Researcher: The binder covers a helix, with neighbouring loops and strands, on a bacterial DUF4333 domain-containing protein.

The target is: MRFLAAMAVMFVMGSHAAAHEGKATAQGVTEMFATGEAMRLVPKGATVTDTTCKSIDVAADTRYQCTVTYSD

The starting minibinder, of 86 residues, is: SPPPSYEVYIEAKGITPVQEKIGMRLIQVVMKNPYDAFEKLKEAVEEIKKEYPDVEISAEEGKDSFRVRMKHKGNEVEMLFQERNQ

Predicted starting complex, target first:
């Protein structure tokens, strides 16, 4: 079952009993907007510790994908 | 005790490369200084005024938020850093 494999991965990531590192990713028209979107996906009580961004090759437009790393 | 946690809301119809650079810098300041975010944000704003004299920039503190406004080349950008657990 495809959901069983995905659920196992999500279960491990979502079963934080102690301080754990997590990541949230979003896209936007600039690095700033993409980072802002990603920060809003961070769970309550978690602290953002790092950000990274990359440009995405799209036909006519450039988009940015930014990932924030957080710990709780 | 855990530090405060912030998220950011950005309002702009256009943004210059300078405003983009400044905005990313301010996000980093808040992330890296969660216990004294507004004090560090104010310090960064004063440095930015010296480094970029053609940028109008200000920061104001709310109850559980910080608001930054910057104008450059006719573009206005507003950033609202809001405490996640209000």
């Amino acid at each position: 079952m495809r959901f069983l494999a995905a659920m196992a991965v999500m279960f491990v990531m979502g079963s934080h009993a102690a301080a754990h590192e997590g990541k949230a990713t979003a896209q936007g028209v600039t690095e700033m907007f993409a980072t802002g979107e990603a920060m809003r996906l961070v769970p309550k009580g978690a602290t953002v510790t790092d950000t990274t961004c990359k440009s995405i090759d799209v036909a006519a437009d450039t988009r940015y994908q930014c990932t924030v790393t957080y710990s709780d | 005790s855990p530090p405060p946690s912030y998220e950011v809301y950005i309002e702009a119809k256009g943004i210059t490369p300078v405003q983009e650079k400044i905005g990313m810098r301010l996000i980093q300041v808040v992330m890296k200084n969660p216990y004294d975010a507004f004090e560090k944000l104010k310090e960064a704003v004063e440095e930015i005024k010296k480094e970029y004299p053609d940028v109008e920039i200000s920061a104001e503190e709310g109850k559980d938020s910080f608001r930054v406004r910057m104008k450059h080349k006719g573009n206005e950008v507003e950033m609202l850093f809001q405490e996640r657990n209000q």

How do they meet?

Modeller: The binder's first strand and helix lie against the target helix, around its M32, F33 and T35, while a binder loop reaches target K44. All structures and binding outcomes here are predictions, untested by experiment. Substitutions are always in the binder, and the residues they touch are the target's. Each mutant is compared with the incumbent, the best design so far.

Researcher: What about A12→D + R84→D? A12 grazes F33, and R84 hydrogen-bonds to the backbone of M39 and V42.

Modeller: The predicted effect is negative, and no reliable pose emerges. Aspartate cannot donate arginine's hydrogen bonds, which may matter, though either substitution could be responsible.

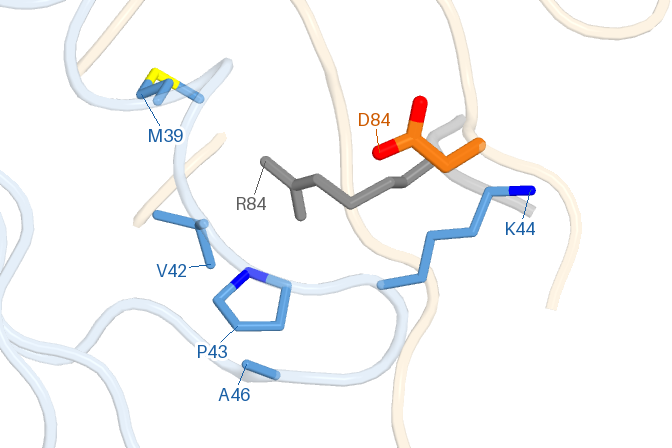
R84→D beside target M39, V42, P43, K44 and A46, with the old side chain gray, the new one orange and target residues blue. Dashes in these pictures mark polar contacts in a single prediction; the discussion ignores those that don't recur across predictions.

Researcher: And I10→Y + M31→V? I10, on the first strand, rests against M32 and F33; M31, on the helix, against V48 and T51.

Modeller: This is expected to be a much weaker binder, with no trustworthy placement. Tyrosine may crowd the hydrophobic patch, or valine may fall short of the target strand.

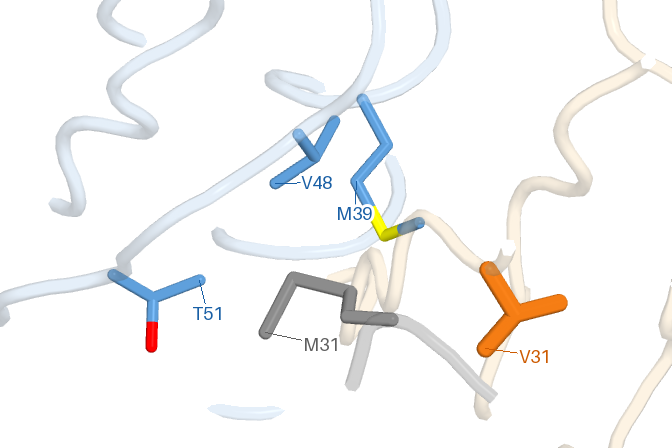
M31→V, overlaid on the incumbent's pose, near target M39, V48 and T51.

Researcher: Y9→D + E20→H? Y9 leans on R40, while E20 hydrogen-bonds to T30 and the backbone of E31 and M32.

Modeller: Predicted binding is about unchanged, so the incumbent stays. D9 forms a salt bridge with R40, and H20 keeps only the hydrogen bond to M32. The gain may offset the loss.

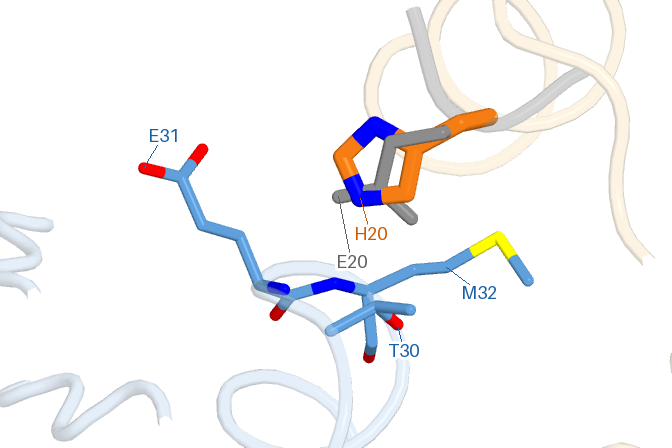
E20→H beside target T30, E31 and M32.

Researcher: M31→S + N85→Y? M31 spans V48 and T51, and loop residue N85 just brushes K44.

Modeller: The predicted effect is negative. Y85 makes a backbone hydrogen bond to K44, but S31 reaches only V48. Serine is perhaps too short to cover this strand.

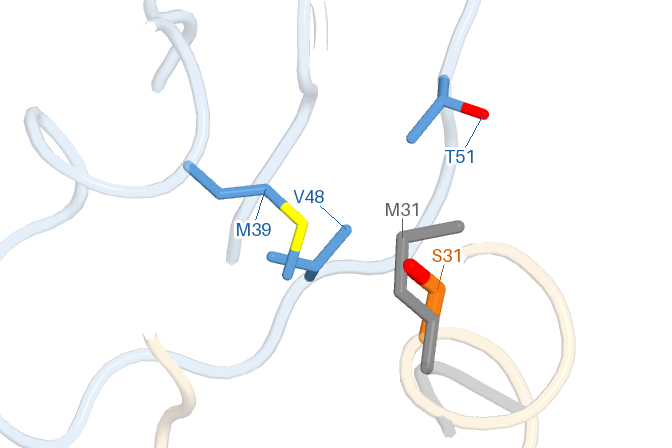
M31→S near target M39, V48 and T51.

Researcher: What of I10→Y + M24→S? Both original residues touch M32, with I10 also meeting F33, and M24 meeting E31 and T35.

Modeller: A far weaker binder is expected, without a dependable pose. Disturbing both nonpolar neighbours of target M32 plausibly spoils its fit.

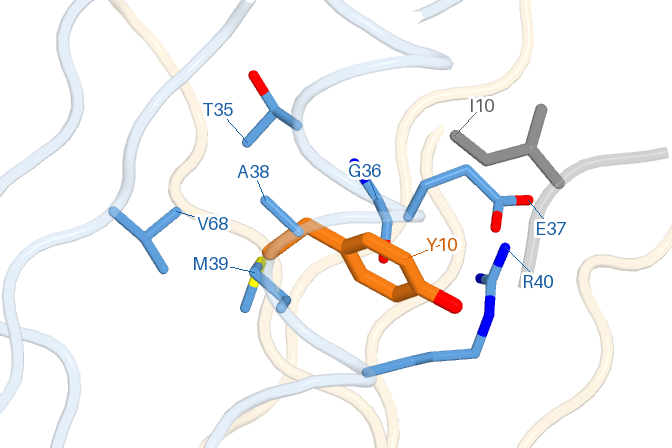
I10→Y, overlaid on the incumbent's pose, with target T35 through R40 and V68.

Researcher: And I10→L + M24→V, at those same contacts?

Modeller: The predicted effect is strongly negative, and the binder cannot be placed with confidence. Both replacements are hydrophobic, which suggests that shape or reach matters too.

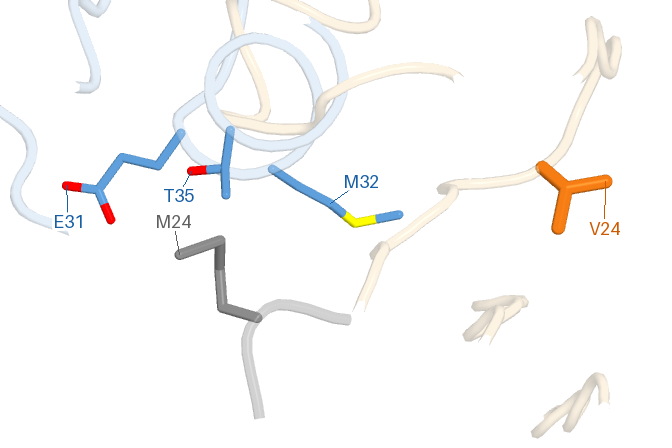
M24→V, overlaid on the incumbent's pose, beside target E31, M32 and T35.

Researcher: P2→T + N85→P changes both terminal loops. P2 has no steady partner, and N85 grazes K44. What happens?

Modeller: This is expected to be a stronger binder and becomes the incumbent. T2 skims T47, while P85 sits against K44 and forms a backbone-to-backbone hydrogen bond with G45. Proline may steady the loop in a useful shape, although its contribution is not isolated.

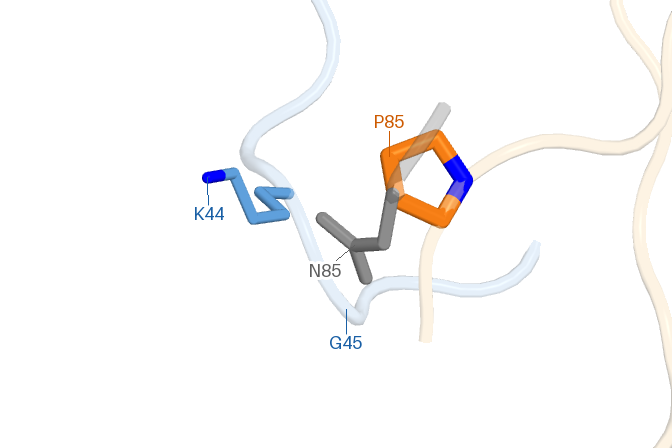
N85→P beside target K44 and G45.

Researcher: From there, M31→A + P85→W? M31 now lies along V48 through T51, and P85 meets K44 and G45.

Modeller: The predicted effect is strongly negative. A31 retains only V48, and W85 has a backbone hydrogen bond to K44 but none to G45. Reduced strand coverage and a looser loop could both contribute.

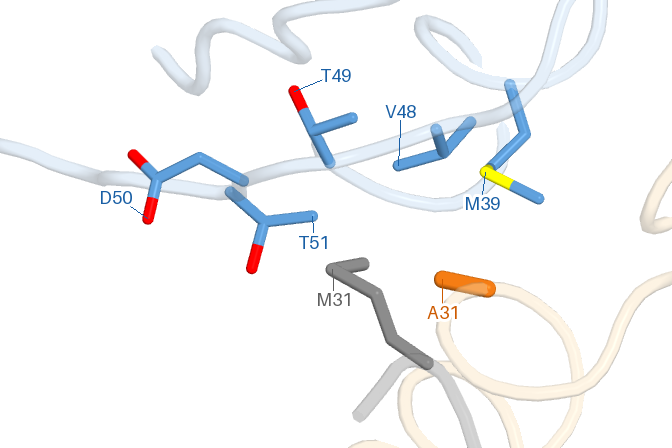
M31→A near target M39 and V48 through T51.

Researcher: E20→D + M31→Q? E20 bonds to the backbone of E31 and M32, and M31 covers that same strand.

Modeller: Here the predicted effect is positive, and both substitutions carry forward. D20 keeps the backbone bonds and adds one to T30, despite the nearby negative charge of E31. Q31 touches V48 and hydrogen-bonds to T51. The shorter acid may cap the start of the target helix more neatly, while glutamine offers methionine's reach with a polar tip.

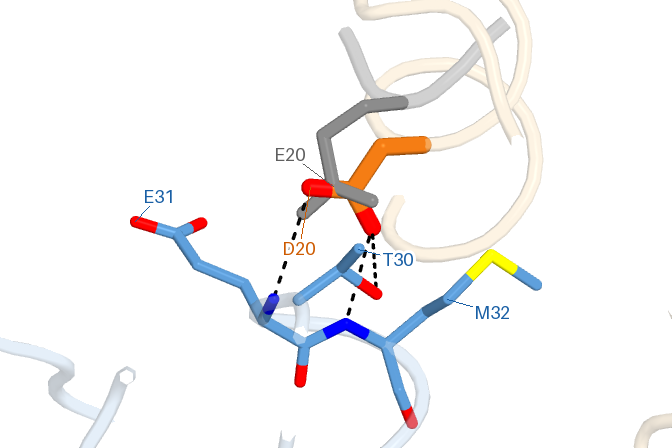
E20→D beside target T30, E31 and M32.

Researcher: I15→A + M24→Y? Loop residue I15 contacts T30 and M32; M24 contacts E31, M32 and T35.

Modeller: The predicted effect is roughly neutral, and neither is kept. A15 hardly reaches M32, while Y24 trades M32 for T51 and C53. The ring's wider reach may compensate for lost packing.

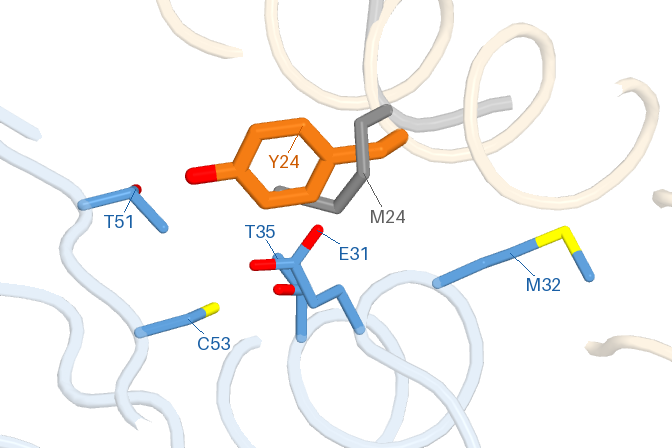
M24→Y among target E31, M32, T35, T51 and C53.

Researcher: How about I10→L + D20→A? I10 sits on M32 and F33, and D20 bonds to T30, E31 and M32.

Modeller: Expect a much weaker binder, with no reliable pose. Alanine's side chain cannot accept hydrogen bonds, but leucine's different branching might be enough to explain the result.

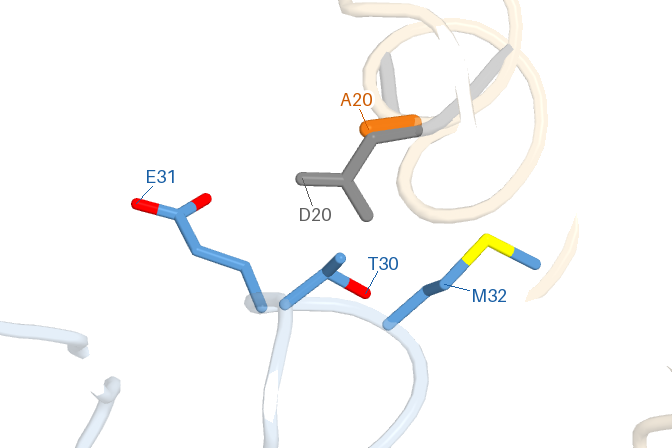
D20→A, overlaid on the incumbent's pose, beside target T30, E31 and M32.

Researcher: And I10→L + Q31→I, pairing that strand substitution with a change at the V48 and T51 contact?

Modeller: Predicted binding is again far weaker, and the placement is uncertain. Isoleucine cannot replace glutamine's hydrogen bond. Still, every mutant that alters I10 fares badly, which implicates that position without isolating it.

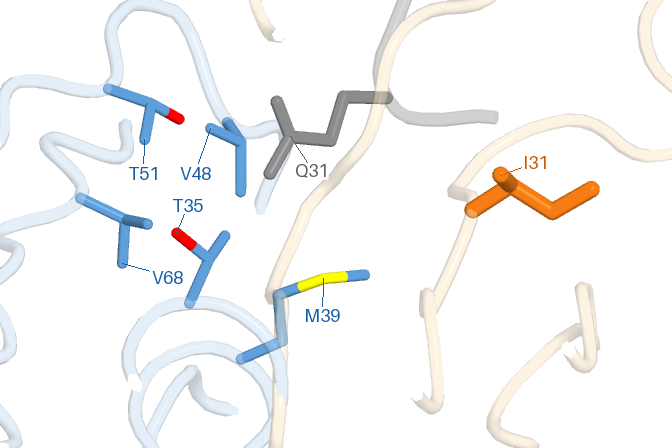
Q31→I, overlaid on the incumbent's pose, near target T35, M39, V48, T51 and V68.

Researcher: Y9→I + P85→R? Y9 lies against R40, and P85 has a backbone hydrogen bond to K44.

Modeller: The predicted effect is negative. Each replacement only skims its partner, and binder E7 and V8 also lose their contacts with R40. A flat ring may suit R40 better than isoleucine does, and arginine may be unwelcome beside positively charged K44.

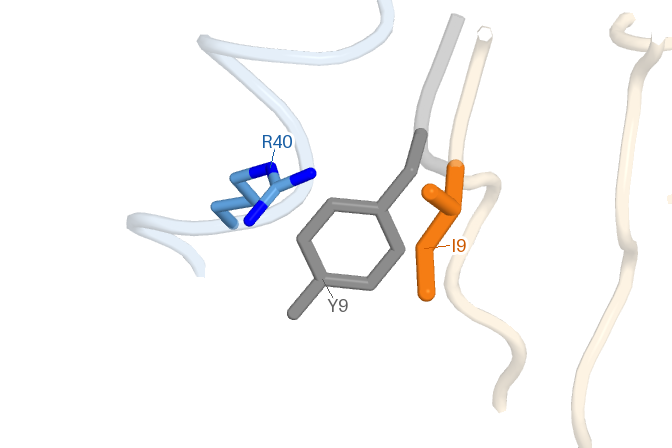
Y9→I beside target R40.

Researcher: P3→H + D20→H? P3 touches G45, while D20 hydrogen-bonds at the start of the target helix.

Modeller: This mutant is expected to be a weaker binder. H3 gains a backbone bond with G45 and touches T47 and D72, but H20 loses the bonds to T30 and E31. Histidine probably caps the helix less well, a cost that the D9 salt bridge may mask in the earlier histidine mutant.

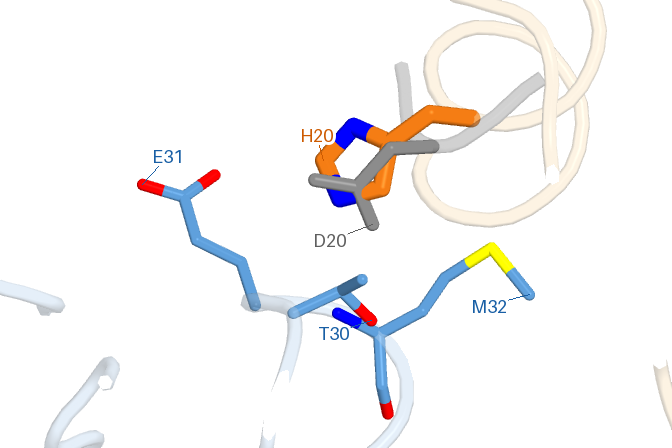
D20→H beside target T30, E31 and M32.

Researcher: What about I27→Y + R84→F? Helix residue I27 meets M32, T35 and M39, and R84 bonds to the backbone of M39, R40 and V42.

Modeller: The predicted effect is negative. The pose shifts, with Y27 keeping its neighbours and adding a bond to the M32 backbone, while F84 finds no lasting contact. Losing arginine's bonds at the far end of the target helix is a likely cost, though tyrosine's bulk could also contribute.

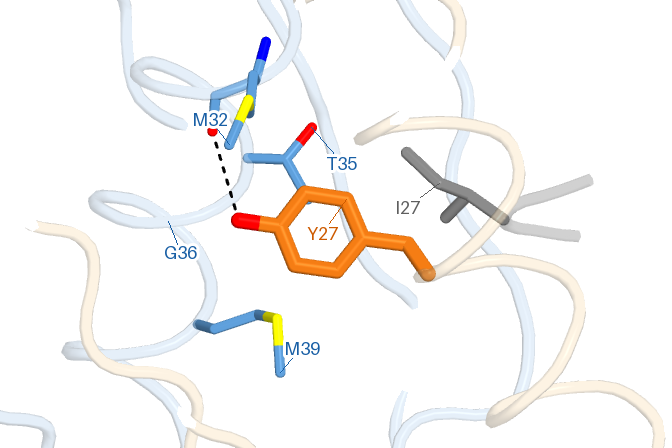
I27→Y against target M32, T35, G36 and M39.

Researcher: Q31→M + P85→N? Q31 touches V48 and bonds to T51, and the P85 backbone bonds to K44.

Modeller: A much weaker binder is predicted. M31 keeps only V48, N85 scarcely meets K44, and binder D20 loses its bond to target E31. Together, glutamine and proline appear to help seat the wider interface.

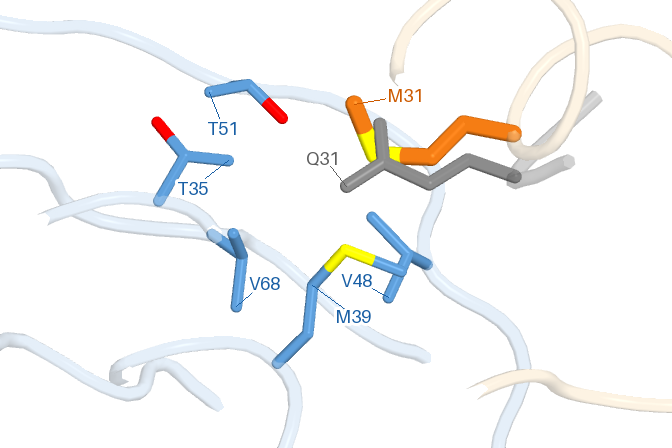
Q31→M near target T35, M39, V48, T51 and V68.

Researcher: I15→V + I27→L? I15 contacts T30 and M32, and I27 contacts M32, T35 and M39.

Modeller: The predicted effect is positive, making this the incumbent. Both replacements keep the same partners, so their own contacts do not explain the gain. Elsewhere, binder V8, A12 and Q31 pick up target G36, F33 and M39 respectively, perhaps reflecting a closer fit.

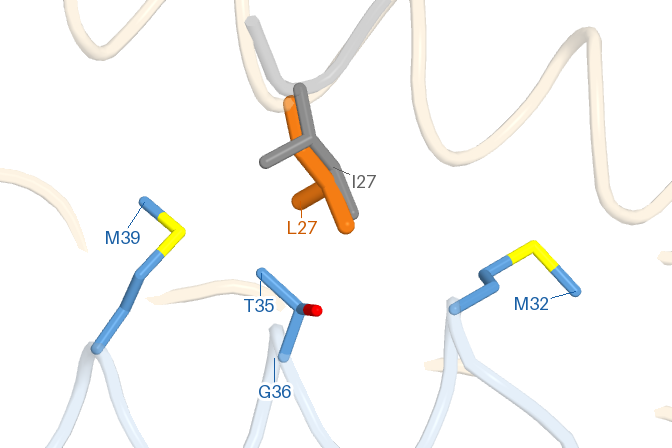
I27→L against target M32, T35, G36 and M39.

Researcher: Which design ranks highest overall?

Modeller: The one carrying P2→T + I15→V + E20→D + I27→L + M31→Q + N85→P. It has a confidently modelled interface and is expected to be a far stronger binder than the start.

Its sequence is: STPPSYEVYIEAKGVTPVQDKIGMRLLQVVQKNPYDAFEKLKEAVEEIKKEYPDVEISAEEGKDSFRVRMKHKGNEVEMLFQERPQ

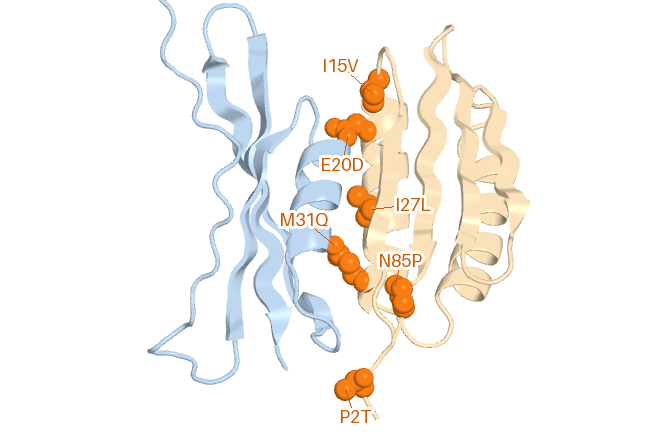
The whole final complex, with the target pale blue, the binder pale orange and side chains that differ from the start as orange spheres.

Researcher: So what does this target want from a binder?

Modeller: The predictions favor closely fitted hydrophobic side chains around target M32, F33 and T35: isoleucine at binder position 10, supported by V15, M24 and L27. They also favor hydrogen bonds at both ends of the target helix, from a short acid at binder position 20 and arginine at 84. At the edges, they prefer binder Q31 reaching target T51, Y9 against target R40, and P85 beside target K44.

Because the substitutions come in pairs, individual preferences remain inferences. With that caution, the predictions argue against leucine or tyrosine at 10, small side chains at 31, and giving up D20, R84 or P85.